# Reading a nanobody interface with bmoB

The starting design is a 120-residue nanobody (VHH) with no reliably predicted position on its target, the reductase subunit of glycine betaine monooxygenase (bmoB).

Target sequence: MTQNFFNPVTTQTWTNGRHNVRCVKVIQETWDVRTFCFMADQPVLFFFKPGQFVTLELEIDGEAVMRSYTISSSPSVPYSFSITVKRLPDGRVSNWLHENLQVGSELVVHGPVGDFNVIDYPADKVLMLSGGVGVTPLMSMTRWFFDTNANVDLQFVHSARTPRDIIFHRELEHIFSRIPDFRLHIVCERGDESGEPWAGFRGYLAQAMLELMVPDYLEREIFCCGPTPYMKAVKQVLKSNGFDMSHYHEESFGATPADVRADVEELAEQAEAEMEAVDTADMLQVEFSNSGKSIRIMPEETVHAAAAKLGLHIPKACGMGICGTCKVKKLAGEVTMEHNGGITEEDEADGYILSCCSTPKSHVAIEF

Starting nanobody: EVQLVESGGRLVRTGGSLRLSCAASGRTFDYYAMSWFRQAPGKEREVVADISYDSAYVWHADFVKGRFTISRDNAKNTVYLQMNSLKPEDTAVYYCAREKSEHFEEYDHWGQGTQVTVSS

This is the structural model for those sequences.
């Protein structure tokens, strides 16, 4: 079997949707933290906004469970994506992942989504504040700034319990030693349990310590992720000092599902009710044969939109049927195609359609 | 397997004081941040206070700041809410909740609640 290499010119980009992925690498980051790296079975470019998250769709003890994790990798290396998971005592999903997710494991993820990202809030001066595993979205942002040679003045303050609990410690030190405008500050509550002294800052992040580490913190765009009391303490310091909170951003999953079966079943029932409320006699199936994915859409929706909902990337430039970039081969079924010269009669005779301006008239199959 | 049980809610007069307790089962209490919420009849549940696993970070909502104090005793697996200078507006069912460590601002365990009623 020949290796399946990425072609960076033609490989598709994922979009927000449901994706089948396979674990290709497991990295032990600390004694209780692992990074899981994923790829799709077909080559896919995993572009996203650094700071975004995915939601895992899991089956644990016969029960469906949904759990969100930030993407800790950078989109600058889009051939895979990673999540970083801390194992906690009695944590259902985190323990299951550590015990069961290995190289070769398959799972379904939803995403990428999230408003907590550096792309939507550009700034010349940035402050990142993280506590514990809250480092993960900020690590994605940091890797992105480093890999893209971003012209940003970056201050990073990370709080950990002990030195051995510092996630990504060596990589952070490497990155921050290489860029003059990048400064790293690590605060540990305690020294290593081995008895070795911690030479960095000791204790808990407080206003006085923040002022010593980052004297201009009130002039910065701030990205914060950590336990709720940590984030709320940070916000109180900022508000008490007149910080314009429109420049403060924190990780939020919004109304993400709980990790218990009842919550996941409730969401599935809501999705089924929404599907049942739509008159399914009007919906038509669009099958994408090479990916093995299919979806039912309304006759007014385009084949390109159907692909996007499935996380399939059909190239599109104009979207108006002029340029021909969205051309795909239809294997079966009928479409209404409203093009403006972007496809020839010869192409149509060979079974090609412009996916961006083709809507189904029947169930259709697309070679994609 | 984790259960949270609130206690201490009762009728008190305006200006009075009350201490709520939330006992947690199991051996994992000191790994998790804890919160107090409240819900008045016909209103949405709202966060009152948060505390980190080791009490290092403590937060109180503005509407209770200076009057309520969250604390915890990890040896007793208990989180507390000391409520001083009580007002009729503080009348609500009070809930404790445990934050998911990997999904901040989400809570995976809730108590059944304890009623606090403040009379004039």
């Amino acid at each position: 079997m020949t290796q399946n290499f990425f072609n960076p010119v033609t490989t598709q980009t994922w979009t927000n949707g449901r994706h089948n992925v396979r674990c290709v690498k497991v990295i032990q980051e600390t004694w209780d933290v692992r990074t899981f790296c994923f790829m799709a079975d077909q080559p896919v470019l995993f572009f996203f906004k650094p700071g975004q998250f995915v939601t895992l769709e899991l089956e644990i003890d016969g029960e469906a469970v949904m759990r969100s994790y930030t993407i800790s990798s950078s989109p600058s290396v889009p051939y895979s994506f990673s999540i970083t998971v801390k194992r906690l005592p009695d944590g259902r999903v985190s323990n299951w992942l550590h015990e069961n997710l290995q190289v070769g494991s398959e799972l379904v993820v939803h995403g990428p989504v999230g408003d907590f990202n550096v792309i939507d809030y550009p700034a010349d001066k940035v402050l990142m504040l993280s506590g514990g595993v809250g480092v993960t979205p900020l690590m994605s942002m940091t890797r992105w700034f480093f890999d893209t040679n971003a012209n940003v003045d970056l201050q990073f303050v990370h709080s950990a319990r002990t030195p051995r609990d510092i996630i990504f410690h060596r990589e952070l030190e490497h990155i921050f030693s290489r860029i003059p405008d990048f400064r790293l500050h690590i605060v540990c509550e305690r020294g290593d349990e081995s008895g070795e002294p911690w030479a960095g800052f000791r204790g808990y992040l407080a206003q006085a310590m923040l002022e010593l580490m980052v004297p201009d913190y009130l002039e910065r765009e701030i990205f914060c992720c950590g336990p709720t009391p940590y984030m709320k303490a940070v916000k109180q310091v900022l508000k008490s000092n007149g910080f314009d909170m429109s420049h403060y951003h924190e990780e939020s999953f919004g109304a993400t599902p709980a990790d218990v079966r009842a919550d996941v079943e409730e969401l599935a029932e809501q999705a089924e009710a929404e599907m049942e409320a739509v008159d399914t006699a009007d919906m038509l199936q669009v099958e994408f044969s090479n990916s093995g994915k299919s979806i039912r859409i309304m006759p007014e929706e385009t084949v390109h939109a159907a692909a996007a909902k499935l996380g399939l990337h059909i190239p599109k430039a104009c979207g108006m049927g002029i340029c021909g970039t969205c051309k795909v081969k239809k294997l079966a079924g009928e479409v209404t195609m409203e093009h403006n010269g972007g496809i020839t009669e010869e192409d149509e005779a060979d079974g090609y359609i412009l996916s961006c301006c083709s809507t189904p008239k029947s169930h259709v199959a697309i070679e994609f | 397997e984790v259960q949270l049980v609130e206690s201490g809610g009762r009728l008190v007069r305006t200006g009075g004081s009350l201490r709520l307790s939330c006992a947690a089962s199991g051996r994992t209490f000191d790994y998790y941040a804890m919160s107090w919420f409240r819900q008045a009849p016909g209103k949405e549940r709202e966060v009152v206070a948060d505390i980190s696993y080791d009490s290092a970070y403590v937060w109180h909502a503005d509407f209770v700041k200076g009057r309520f104090t969250i604390s915890r005793d990890n040896a007793k697996n208990t989180v507390y809410l000391q409520m001083n200078s009580l007002k009729p507006e503080d009348t609500a069912v009070y809930y404790c909740a445990r934050e998911k460590s990997e999904h901040f601002e989400e809570y995976d365990h809730w108590g059944q609640g304890t009623q606090v009623t403040v009379s004039s």

Every structure and every effect on binding here is a computational judgement, not a measurement. Residues are numbered sequentially along each chain, without an antibody scheme. Each variant is made from, and compared with, the best design so far, called the template.

## 1. Glu105 to Phe

Problem: Does mutating Glu105 to Phe in CDR3 weaken the interaction with the target?

Solution: Yes, the predicted interaction weakens. Neither version can be placed with confidence, so contacts cannot explain why.

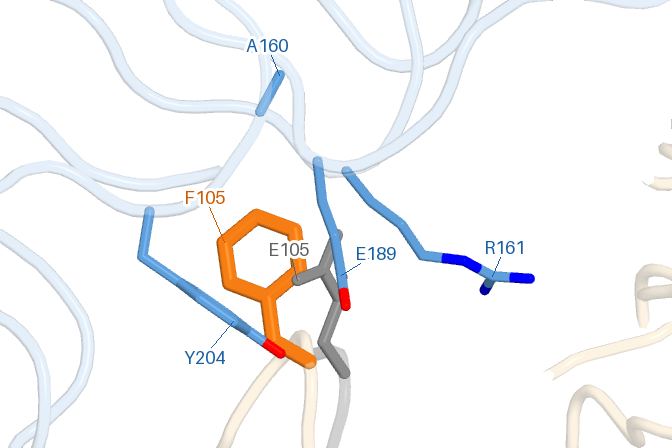
Glu105 to Phe, with the old side chain gray, the new one orange, and target Arg161, Glu189 and Tyr204 blue. Dashes in these pictures mark polar contacts in a single prediction; only those that persist from model to model count as bonds in the text.

## 2. Ser52 to Ile

Problem: Indicate whether Ser52 to Ile in CDR2 raises, lowers or preserves binding.

Solution: It lowers predicted binding. The nanobody's placement is uncertain before and after, leaving the cause open. The starting design remains the template.

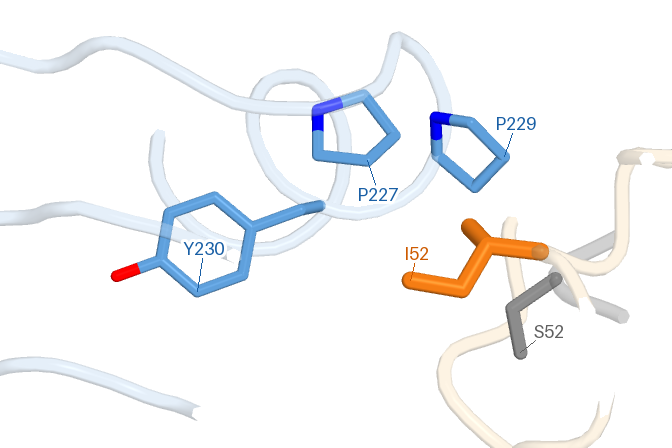
Ser52 to Ile, with target Pro227, Pro229 and Tyr230.

## 3. Glu105 to Gly

Problem: Is there any binding benefit from Glu105 to Gly in CDR3?

Solution: Yes, a predicted benefit. The nanobody now takes a well-defined position, with the Gly105 backbone hydrogen bonding to target Thr228. Since glutamate and phenylalanine both fare worse, a small residue probably lets the loop approach the target. This variant becomes the template.

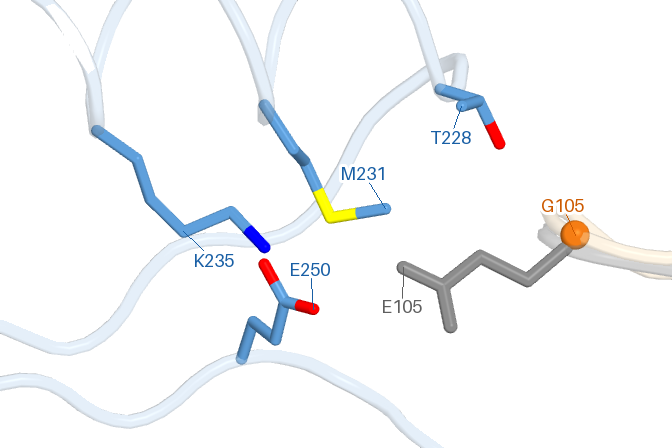
Glu105 to Gly, with target Thr228, Met231, Lys235 and Glu250.

## 4. Ala56 to Ser

Problem: What does Ala56 to Ser in CDR2 do to affinity?

Solution: It leaves computed affinity about the same. Either side chain rests against target Tyr204. Changes elsewhere may offset each other: binder Asp30 gains a salt bridge with target Arg161, for example, while binder Thr28 and Tyr31 lose their packing against target Asp90 and Pro89. The template keeps Ala56.

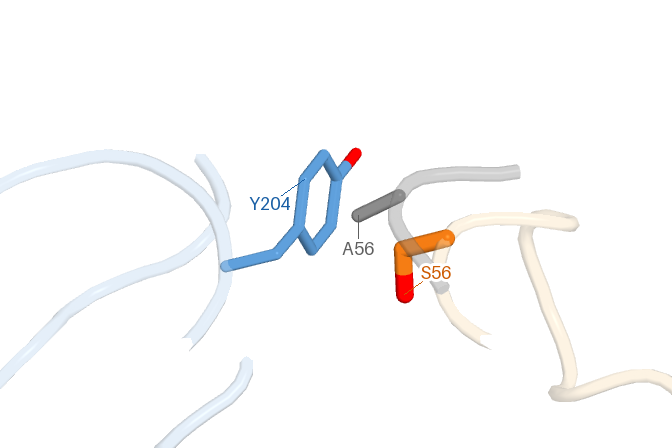
Ala56 to Ser, with target Tyr204.

## 5. Glu99 to Gln

Problem: Does Glu99 to Gln in CDR3 weaken the interaction?

Solution: Yes, the modelled interaction is weaker. Glu99 lies against target Thr228 and hydrogen bonds to both its side chain and its backbone, whereas the glutamine variant has no dependable placement. The two residues are similar in size, which suggests that this site needs a carboxylate, whose oxygens both accept hydrogen bonds.

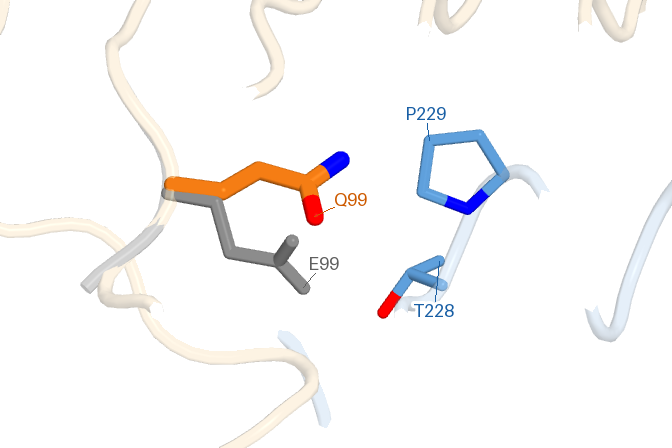
Glu99 to Gln, with target Thr228 and Pro229.

## 6. Asp50 to Leu

Problem: Does Asp50 to Leu in CDR2 raise, lower or preserve binding?

Solution: It lowers predicted binding sharply. Asp50 forms a salt bridge with target Lys232 and touches target Pro229. Leucine cannot pair with a charge, a likely reason that the complex is no longer well defined.

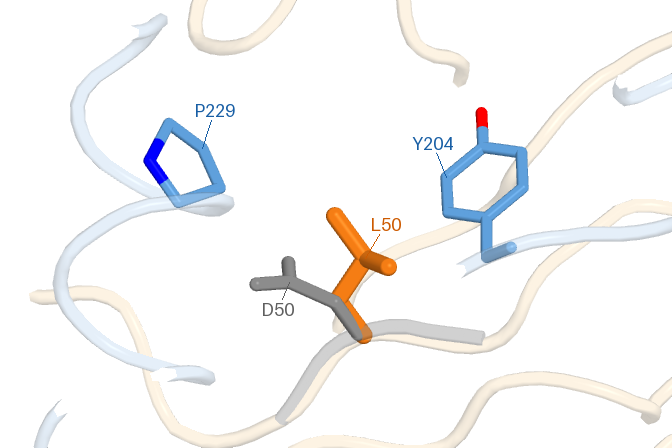
Asp50 to Leu, with target Tyr204 and Pro229.

## 7. Trp59 to Glu

Problem: Does Trp59 to Glu in CDR2 bring any binding benefit?

Solution: None. It is a large predicted liability. Trp59 lies against target Lys232, and with glutamate the nanobody's position becomes uncertain. An acid might seem a natural partner for lysine, but the broad aromatic ring apparently offers a surface that charge cannot replace.

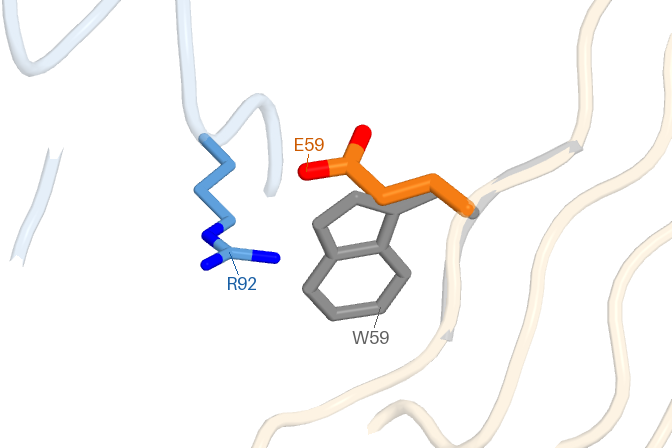
Trp59 to Glu, with target Arg92.

## 8. Ala56 to Gly

Problem: Describe what Ala56 to Gly in CDR2 does to affinity.

Solution: It raises predicted affinity greatly. Alanine rests on target Tyr204, which glycine only grazes, so direct contact does not explain the gain. Elsewhere, binder Tyr53 now meets target Arg190 and binder Glu102 hydrogen bonds to the backbone of target Lys86, although binder Asp50 loses its packing against target Lys232. Glycine may permit a loop conformation less accessible to alanine or serine. This variant becomes the template.

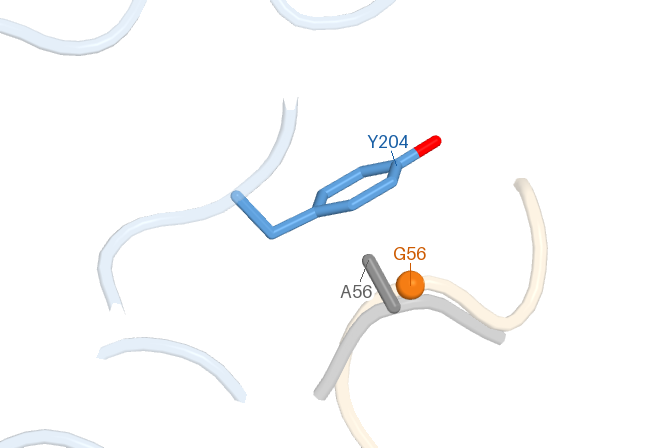
Ala56 to Gly, with target Tyr204.

## 9. Tyr32 to Arg

Problem: Does Tyr32 to Arg in CDR1 weaken the interaction?

Solution: Yes, it is predicted to weaken it severely. Tyr32 hydrogen bonds to target Asp90. Arginine could in principle pair with that acid, yet the variant cannot be placed reliably. The shape and reach of tyrosine may matter more here than an opposite charge.

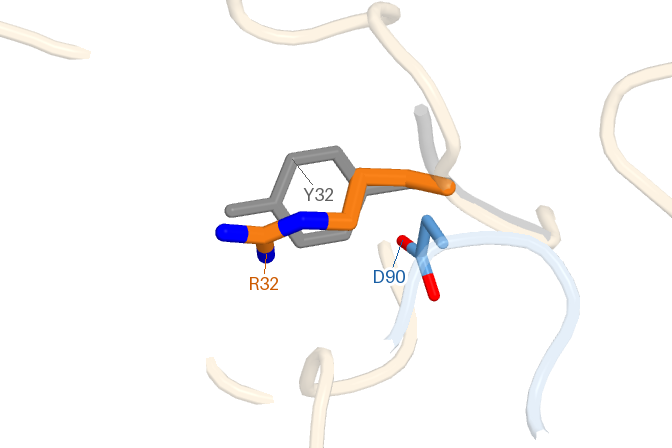
Tyr32 to Arg, with target Asp90.

## 10. Phe104 to Asn

Problem: Indicate whether Phe104 to Asn in CDR3 raises, lowers or preserves binding.

Solution: It lowers computed binding. Phe104 nestles against target Val133, Gly134, Cys225, Gly226 and Pro227, a largely nonpolar patch. Asparagine instead touches target Met231 and hydrogen bonds to target Thr228 and the Glu251 backbone. Binder Ser101 and Glu102 also lose contacts with target Leu88 and Tyr69. The new polar bonds seem a poor trade for the ring's packing.

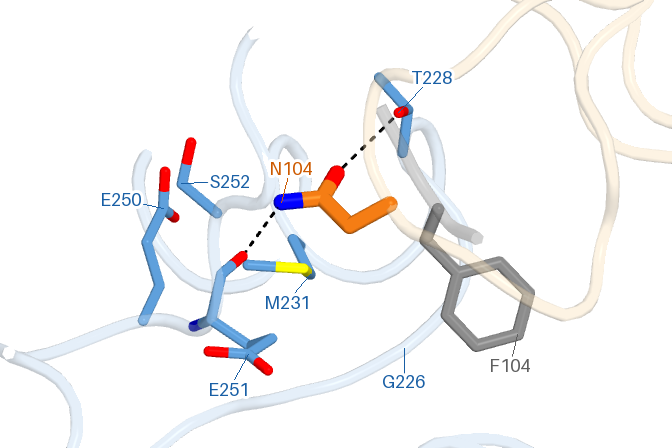
Phe104 to Asn, with target Gly226, Thr228, Met231 and Glu251.

## 11. Lys100 to Asp

Problem: Is there any binding benefit from Lys100 to Asp in CDR3?

Solution: Yes, a benefit is predicted. Lys100 holds a positive charge close to target Arg67, while aspartate forms a salt bridge with it. Turning repulsion into attraction is the likely source of the gain. This variant becomes the template.

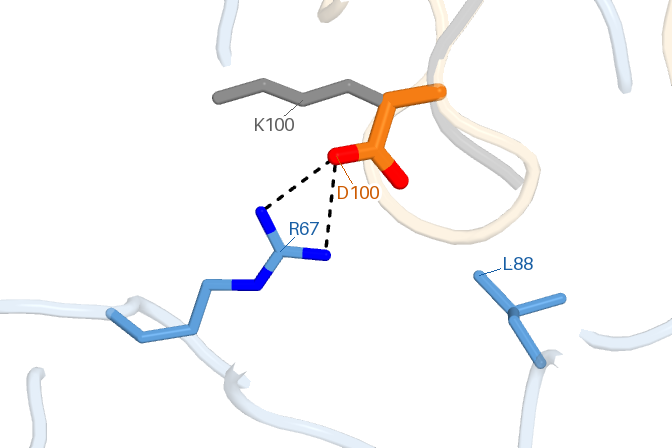
Lys100 to Asp, with target Arg67 and Leu88.

## 12. Glu106 to Lys

Problem: What does Glu106 to Lys in CDR3 do to affinity?

Solution: Expected affinity is essentially unchanged. Glutamate lies against target Phe253 and Gly254. Lysine hydrogen bonds to their backbones and touches target Phe253 and Leu267, while binder Glu102 loses its bond to target Lys86. Neither residue at 106 makes a salt bridge, which may be why reversing the charge matters little. The template keeps Glu106.

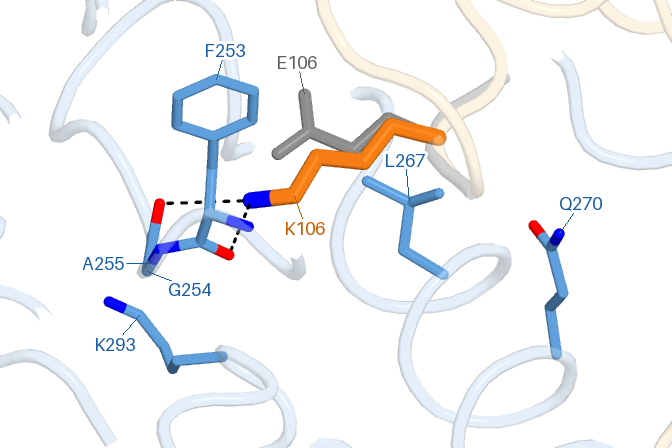
Glu106 to Lys, with target Phe253, Gly254 and Leu267.

## 13. Tyr57 to Ile

Problem: Does Tyr57 to Ile in CDR2 weaken the interaction?

Solution: No, the modelled interaction is essentially unaffected. Isoleucine keeps the packing against target Tyr204, Pro229 and Tyr230, but gives up contact with target Ala233 and a hydrogen bond to the backbone of target Leu205. Hydrophobic packing therefore appears to be this position's main contribution. The template keeps Tyr57.

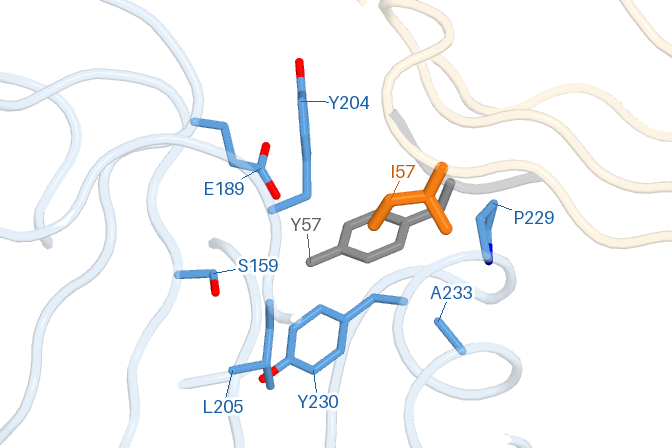
Tyr57 to Ile, with target Tyr204, Leu205, Pro229, Tyr230 and Ala233.

## 14. Gly105 to Ser

Problem: Does Gly105 to Ser in CDR3 raise, lower or preserve binding?

Solution: It preserves predicted binding. Serine retains the backbone hydrogen bond to target Thr228 and also bonds to it through its hydroxyl. Nearby, binder Glu102 and His103 lose hydrogen bonds to target Lys86 and Arg67, perhaps cancelling any gain. Small size seems to be enough at this position. The template keeps Gly105.

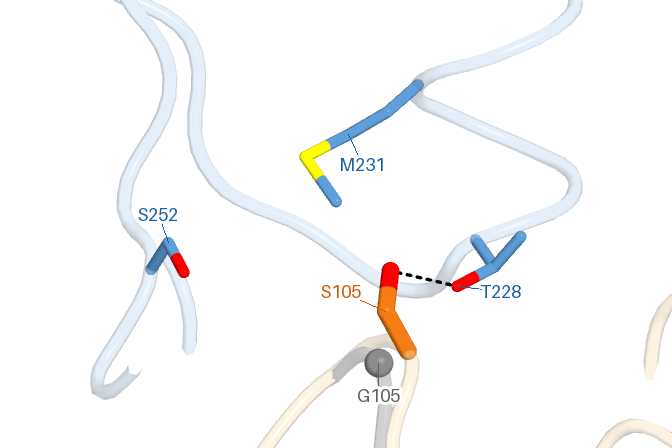
Gly105 to Ser, with target Thr228, Met231 and Ser252.

## The resulting design

The best design is variant 11, which combines Glu105 to Gly, Ala56 to Gly and Lys100 to Asp. Its predicted binding is far better than that of the start, and its interface is modelled with confidence.

Final nanobody: EVQLVESGGRLVRTGGSLRLSCAASGRTFDYYAMSWFRQAPGKEREVVADISYDSGYVWHADFVKGRFTISRDNAKNTVYLQMNSLKPEDTAVYYCAREDSEHFGEYDHWGQGTQVTVSS

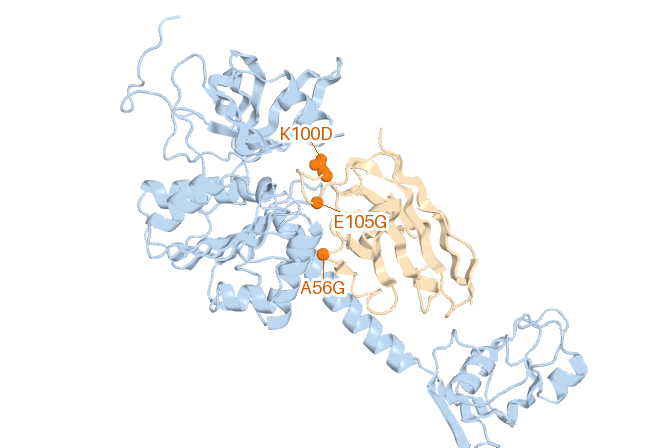
The whole final complex, with the target pale blue, the binder pale orange and the side chains that differ from the start as orange spheres.

## What this target wants from a binder

In CDR3, the predictions favor a carboxylate at 99 for target Thr228, an acid at 100 for target Arg67, and a nonpolar ring at 104 for the patch around target Val133 and Pro227. They prefer a small residue at 105, either glycine or serine, and accept glutamate or lysine at 106.

In CDR2, they favor Asp50 and Trp59 together on target Lys232, one supplying charge and the other aromatic surface. Glycine does best at 56, while 57 can pack with either tyrosine or isoleucine. In CDR1, they favor Tyr32 as a hydrogen-bonding partner for target Asp90.

The predictions argue against lysine at 100, a small polar residue at 104, neutralizing Asp50 or Glu99, and trading Tyr32 or Trp59 for a charged residue, even one that looks complementary. Bulk at 105 and isoleucine at 52 are also disfavored, though those designs offer no reliable structure to show why.